# Mutating a minibinder against a SpoVG family protein

The target is a SpoVG family protein from Bacteria candidate phyla.

Target sequence: MISYISEIQIIPVKPKAGIIAFASFVLNKDLFLGSIAVVTRPTGGFRLLYPTHKSGTKNFSIYHPINKKCAQEIENVIIKKFEEVMTHDRYSCYDPS

Starting minibinder: SARAVLQARFNEASRFLAAKSPRVARRFAHAFQEAVLFQDSPDDLMRALINIVAQFGETTTDRSVSPEELRALTARLRELRREFRRRNQ

Here is the predicted structure of the unmutated complex.
């Protein structure tokens, strides 16, 4: 069974604590999954941070992939879309000047 | 005020989308709420608004809102942003 990932959306934000964008998508045409942070790595590149709920001093995952293949697939498509959005020539709505 | 203008533009876009697809309108509102929390200037928020709508025009599978309508909305928002930038020099 293949996970179907669609309707990926990237919201660039002012960088804060390594977060430079938020992402969302629809899984299997059924489930909206949002509030995923796109984070810079100190060594270069990007990774995803799935949403958490803070209770006291602990962070609890709201949701996250439990399958390495699924997790990698989500990351690959989100980072691809993120790079497309940041390279504005494909999205005439983005004007860096 | 610049934020009042932005709120009006968001409300206009939101009403247009809601008349076509409540589902798309909810996605739009969610995306905009995230943008508002992390953008400081009205121009940056207007840019985010345009980007959100443009992405729907490329990726949505919701047939209630046509890609042509979304592209028209995007173009309209770009024109309004250009007018906003001219008035706030």
């Amino acid at each position: 069974m293949i996970s179907y990932i669609s309707e990926i959306q990237i919201i660039p934000v002012k960088p804060k604590a390594g977060i430079i964008a938020f992402a969302s998508f629809v899984l299997n045409k059924d489930l909206f999954l949002g509030s995923i942070a796109v984070v810079t790595r100190p060594t270069g590149g990007f990774r995803l941070l799935y949403p958490t709920h803070k209770s006291g001093t602990k962070n609890f995952s709201i949701y996250h992939p439990i399958n390495k293949k699924c997790a990698q697939e989500i990351e690959n498509v989100i980072i691809k879309k993120f790079e497309e959005v940041m390279t504005h020539d494909r999205y005439s709505c983005y004007d860096p000047s | 005020s610049a934020r009042a203008v932005l709120q009006a533009r968001f409300n206009e876009a939101s009403r247009f989308l809601a008349a076509k697809s409540p589902r798309v309108a909810r996605r739009f509102a969610h995306a905009f709420q995230e943008a508002v929390l992390f953008q400081d200037s009205p121009d940056d928020l207007m840019r985010a608004l345009i980007n959100i709508v443009a992405q729907f025009g490329e990726t949505t599978t919701d047939r209630s809102v046509s890609p042509e309508e979304l592209r028209a909305l995007t173009a309209r928002l770009r024109e309004l942003r250009r007018e906003f930038r001219r008035r706030n020099q």

All structures and binding outcomes here are computed predictions, and none comes from an experiment.

## I50S

Problem: What happens when I50S puts a small polar side chain on binder helix 3?

Solution: Computed binding goes up, and this variant becomes the running best. Neither residue holds a steady target contact, so the effect is probably indirect. Binder F38 gains packing against target I19 and a backbone hydrogen bond to target K16, while the losses include binder D40's salt bridge to target K14.

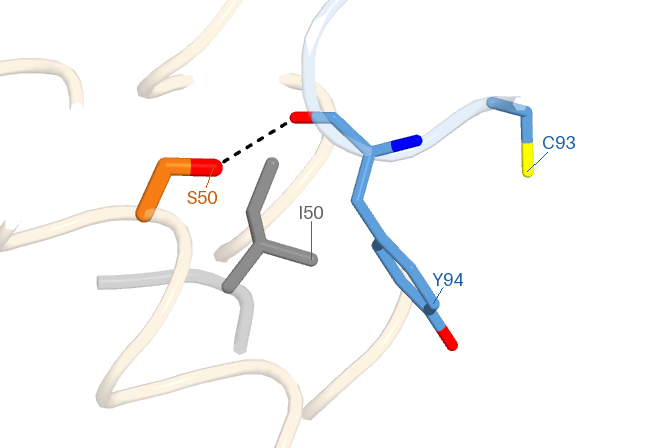
I50S is shown near target C93 and Y94, with the old side chain gray, the new one orange and target residues blue. Throughout, dashed lines are the polar contacts of just the one model drawn; the text follows the consensus of the predictions, so the two can differ.

## R82N

Problem: How does R82N, which removes a positive charge from binder helix 4, fare?

Solution: It ranks worse than the running best and is dropped. Binder R82 has no lasting contact with the target, and the variant cannot be placed reliably, so contacts do not explain the decline.

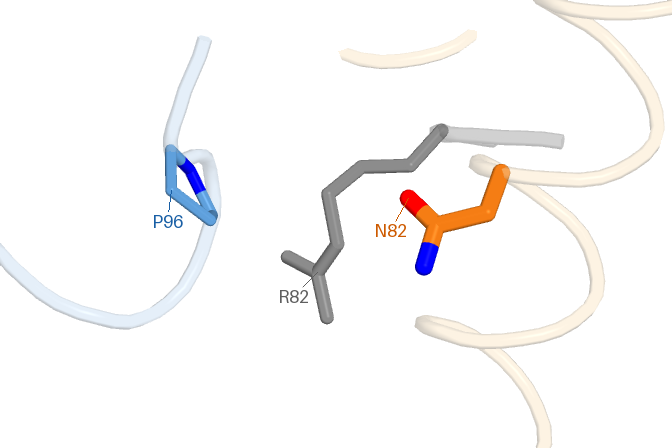
R82N is laid onto the earlier design's pose, near target P96.

## Q55Y

Problem: What does Q55Y do on binder helix 3?

Solution: It is predicted to weaken binding, so Q55 stays. The glutamine hydrogen bonds to the backbone of target I10 and rests against target V85. The variant's pose is uncertain, but a bulky ring may be unable to reproduce that amide's bond.

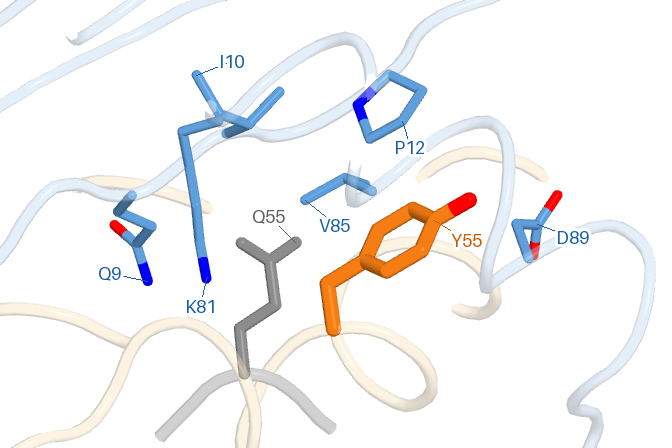
Q55Y is shown with target Q9, I10, P12, K81, V85 and D89.

## H30Y + R47M + T61V + R85N

Problem: How does the binder respond to H30Y + R47M + T61V + R85N, spread over three helices and a loop?

Solution: The variant scores below the running best and is set aside. Beforehand, binder H30 lies against target F32 and G34, and binder R47 against target D95, while binder T61 and R85 only graze the target. Disturbed packing is plausible, but no dependable pose emerges and no single mutation can be blamed.

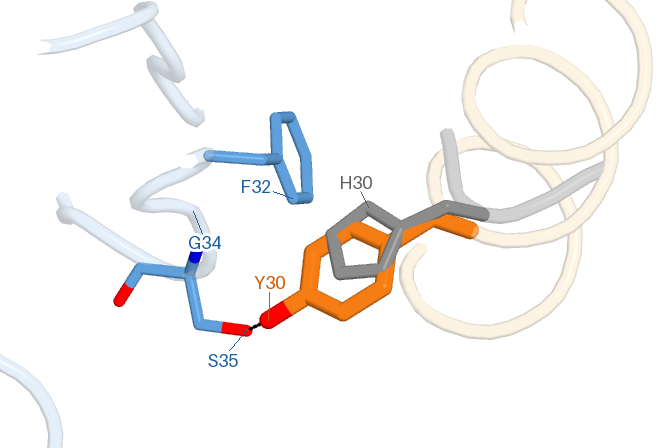
H30Y is shown beside target F32, G34 and S35.

## R27W + E34R + Q39R + A54S

Problem: What follows from R27W + E34R + Q39R + A54S, on binder helix 2, the next loop and helix 3?

Solution: Computed binding goes down sharply, and none of these is kept. In the running best, binder R27 forms a salt bridge with target E7 and hydrogen bonds to its backbone and to target S24. Tryptophan cannot supply that charge, and E34R reverses the charge of a residue bonded to target S35. Either could contribute, though the new arrangement is unresolved.

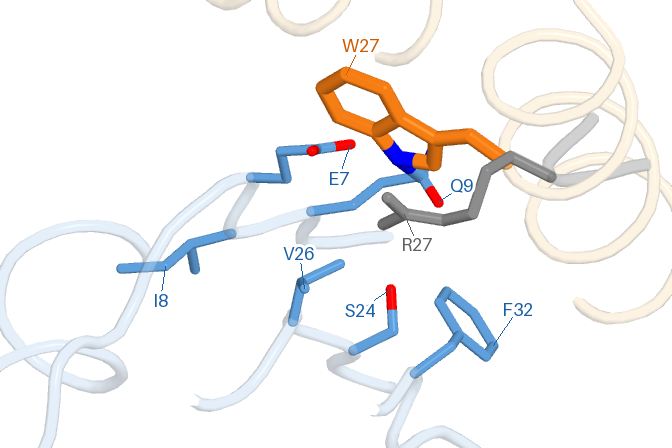
R27W is shown among target E7, Q9, S24 and F32.

## H30T

Problem: Where does H30T, alone on binder helix 2, rank?

Solution: It ranks worse, so histidine remains. The variant has no trustworthy pose, but short, branched threonine probably covers target F32 and G34 less well than the flat histidine ring.

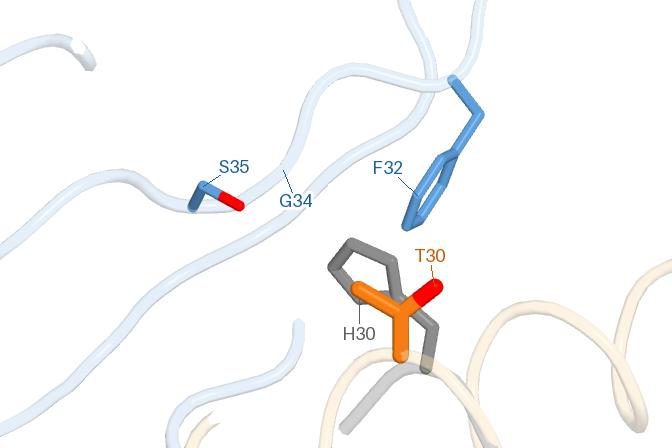
H30T is shown with target F32, G34 and S35.

## L80E

Problem: What is the effect of L80E, which trades a hydrophobic side chain for an acid on binder helix 4?

Solution: The variant scores far above the running best and replaces it, carrying I50S along. Position 80 has no steady target contact in either form, but the pose shifts. Binder R27 gains packing against target E7 and Q9, binder A31 moves from target I11 to Q9, and binder E34 leaves target F22. The gain may come from this reseating.

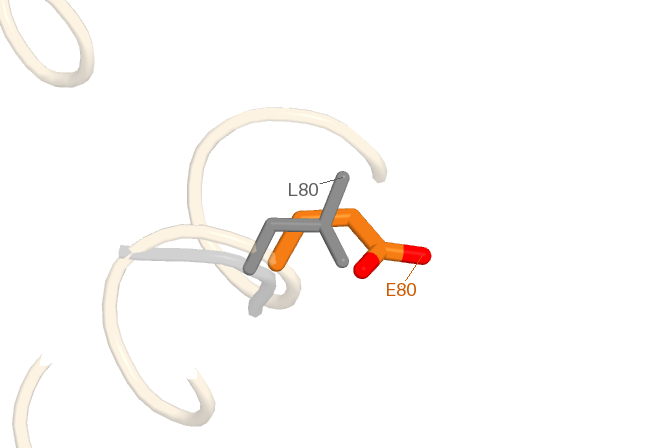
L80E is shown with the old binder laid onto the new pose and no target residue close enough to draw.

## S14L + A18E + E34L + F56R

Problem: How does S14L + A18E + E34L + F56R, across the binder's first three helices, compare?

Solution: It ranks far worse and is discarded. Binder L34 packs against target F22, giving up glutamate's hydrogen bonds to target S35. Binder R56 gains a salt bridge to target E7, while binder R27 loses its packing there and its bond to the E7 backbone. The arginines may compete, but the cause is not isolated, and binder positions 14 and 18 could act without touching the target.

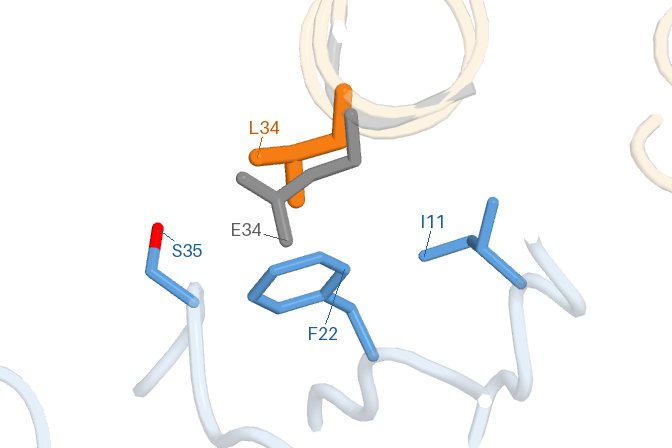
E34L is shown with target I11, F22 and S35, the old binder laid onto the new pose.

## R27E + A35G + Q39F + Q55S

Problem: What comes of R27E + A35G + Q39F + Q55S, running from binder helix 2 into helix 3?

Solution: The set is predicted to weaken binding greatly and is dropped. With no reliable pose, the reasons are inferred from the old contacts. R27E puts an acid where it could repel target E7, and A35G removes a methyl group that rests on target I11. Q55S shortens a side chain that reaches target Q9, I10, K81 and V85.

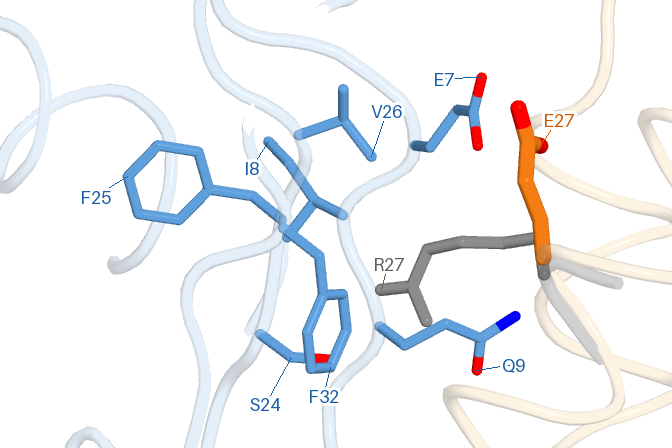
R27E is laid onto the earlier design's pose among target E7, Q9, S24 and F32.

## R27K + A31I + A35T + F38L

Problem: How does R27K + A31I + A35T + F38L, along one face of binder helix 2, turn out?

Solution: Computed binding falls steeply, leaving the running best in place. Binder K27 keeps the salt bridge to target E7 but lacks arginine's hydrogen bonds to target S24 and the E7 backbone. Binder I31 and T35 meet target I11, and binder L38 meets target V13 and F22, while binder E34 loses packing against target F32 and G34. Charge alone may be insufficient at position 27, although the other mutations cloud that inference.

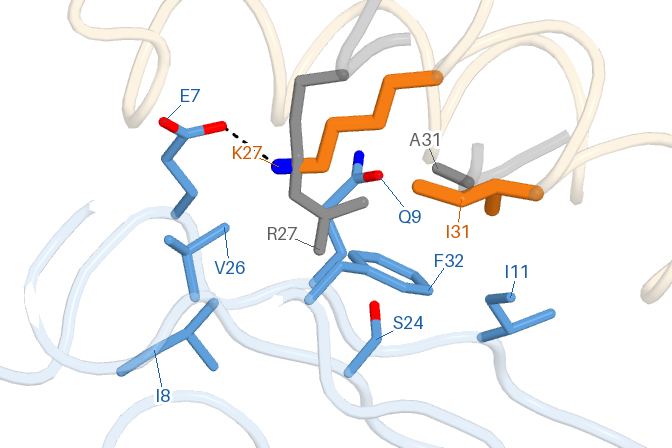
R27K and A31I are shown with target E7, Q9, I11, S24 and F32.

## E34G

Problem: What happens when E34G removes a side chain from binder helix 2?

Solution: The variant scores far below the running best and is not kept. Binder E34 lies against target F32 and G34 and hydrogen bonds to target S35. Glycine likely leaves that patch uncovered and may loosen the helix, though the variant's placement is too uncertain to tell.

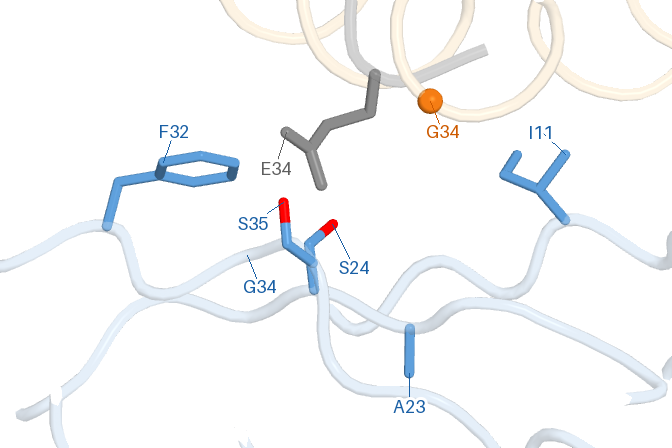
E34G is shown near target I11, S24, F32, G34 and S35.

## K20R + V24L + E34L + L49I

Problem: Where does K20R + V24L + E34L + L49I, on binder helices 1 to 3, land?

Solution: It ranks better and becomes the running best. Of these positions, only 34 steadily touches the target, with leucine exchanging hydrogen bonds to target S35 for hydrophobic packing against target F22. Binder H30 now bonds to S35, perhaps compensating, and binder A31 returns to target I11. E34L also appears in an earlier variant that ranks far worse, so the accompanying mutations evidently matter.

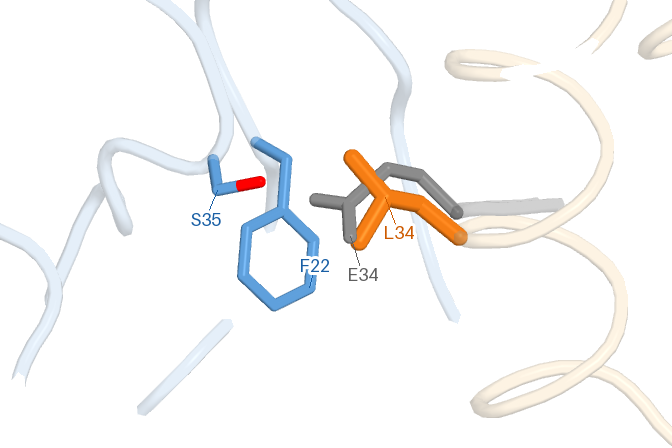
E34L is shown beside target F22 and S35, the old binder laid onto the new pose.

## V36A + F38M + S41D + F56M

Problem: What does V36A + F38M + S41D + F56M do to binder helices 2 and 3 and the loop between them?

Solution: It is predicted to strengthen binding, and all four mutations carry forward. Binder M38 keeps phenylalanine's contacts with target V13, K16 and F22 and adds target I19, suggesting that a flexible chain suits this largely hydrophobic patch. Binder M56 only brushes target Q9, as F56 does, and binder positions 36 and 41 make no steady contact. Binder Q39 lets go of target P12 and V13. The credit belongs to the set as a whole.

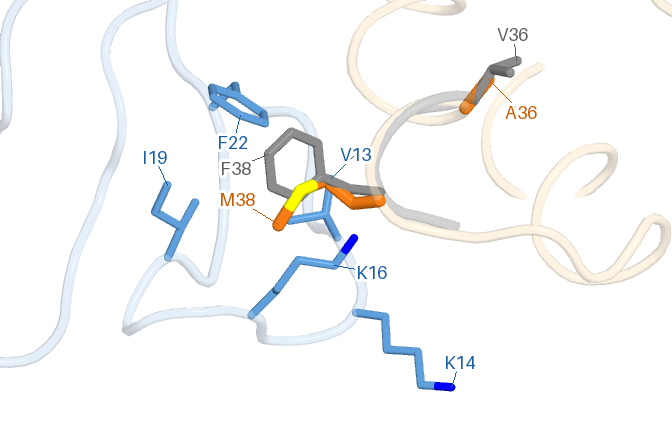
F38M and V36A are shown with target V13, K14, K16, I19 and F22.

## Q39R

Problem: How does Q39R fare by itself, in the loop after binder helix 2?

Solution: Computed binding goes down, so Q39 stays. Glutamine hydrogen bonds to the backbone of target K14, whereas arginine bonds to that of target P12. Binder M38 also loses target I19, suggesting that the longer side chain disturbs its neighbor's packing.

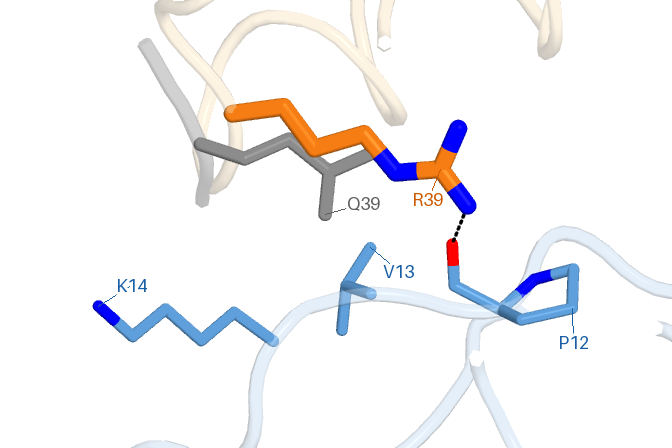
Q39R is shown beside target P12, V13 and K14.

## A31G + M56R + T59S + R82E

Problem: What results from A31G + M56R + T59S + R82E, on binder helices 2 to 4?

Solution: The variant ranks far worse and is set aside. Binder G31 only skims target I11, where alanine packs, and binder H30 loses target G34 and S35. T59S trades packing against target E7 for a hydrogen bond to target K81, while binder position 82 stays out of steady contact. Binder R56 again forms a salt bridge with target E7 as binder R27 loses packing there. The new polar contacts may not make up for a looser helix 2.

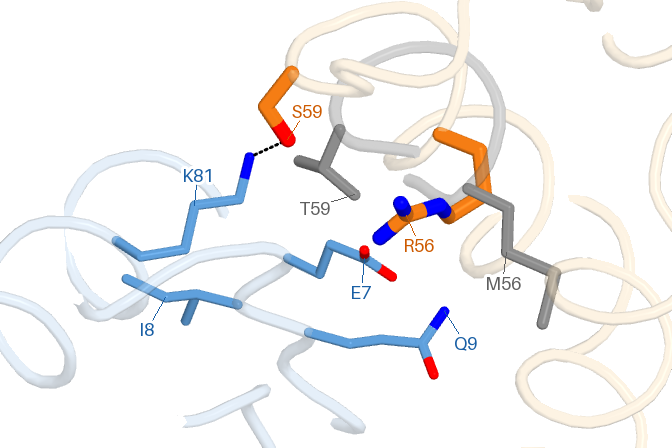
T59S and M56R are shown with target E7, I8, Q9 and K81.

## R23L + H30F + R78E + R81A

Problem: How does R23L + H30F + R78E + R81A, on binder helices 2 and 4, compare?

Solution: It scores far below the running best and is dropped. R23L removes a salt bridge to target E7, and R78E a hydrogen bond to the backbone of target R90. Binder F30 still covers target F32 and G34 but cannot bond to target S35, and R81A ends a faint contact with target D95. Binder R27 also loses its bonds to target S24 and the E7 backbone. These polar losses probably add up.

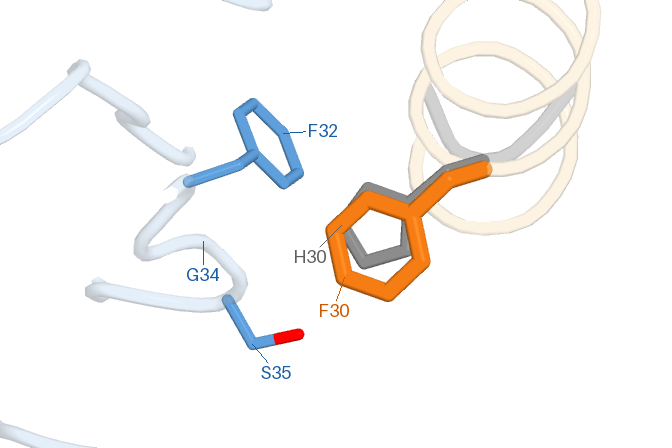
H30F is shown against target F32, G34 and S35.

## The overall best design

The best design carries K20R + V24L + E34L + V36A + F38M + S41D + L49I + I50S + F56M + L80E. It ranks far better than the start, and its interface is predicted with confidence.

Final sequence: SARAVLQARFNEASRFLAARSPRLARRFAHAFQLAALMQDDPDDLMRAISNIVAQMGETTTDRSVSPEELRALTARLREERREFRRRNQ

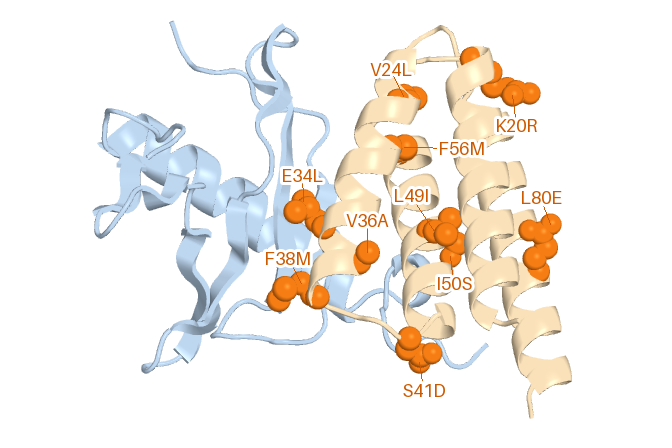
The final complex shows the target in pale blue and the binder in pale orange, with side chains that differ from the start as orange spheres.

## What this target wants from a binder

The predictions favor a binder helix 2 that is polar at one end and hydrophobic at the other. Binder R23 and R27 pair with target E7, and R27 also bonds to target S24 and the E7 backbone. Binder H30 offers both a ring for target F32 and G34 and a hydrogen bond for target S35. Farther along, binder A31 fits against target I11, binder L34 against target F22, and flexible binder M38 against target V13, K16, I19 and F22.

Beyond that helix, the favored design uses glutamines at 39 and 55 to bond to the target backbone. Binder N51, A54, Q55 and E58 gather around target Y91, and binder E58 and R78 engage target R90. Serine at binder position 50 and glutamate at 80 each raise computed binding without steady target contact.

The predictions disfavor the single mutations H30T, Q39R, Q55Y, R82N and especially E34G. With less certainty, because the mutations come in groups, they also argue against replacing binder R23 or R27, putting glycine at 31 or 35, and adding an arginine at 56, even though it makes a salt bridge.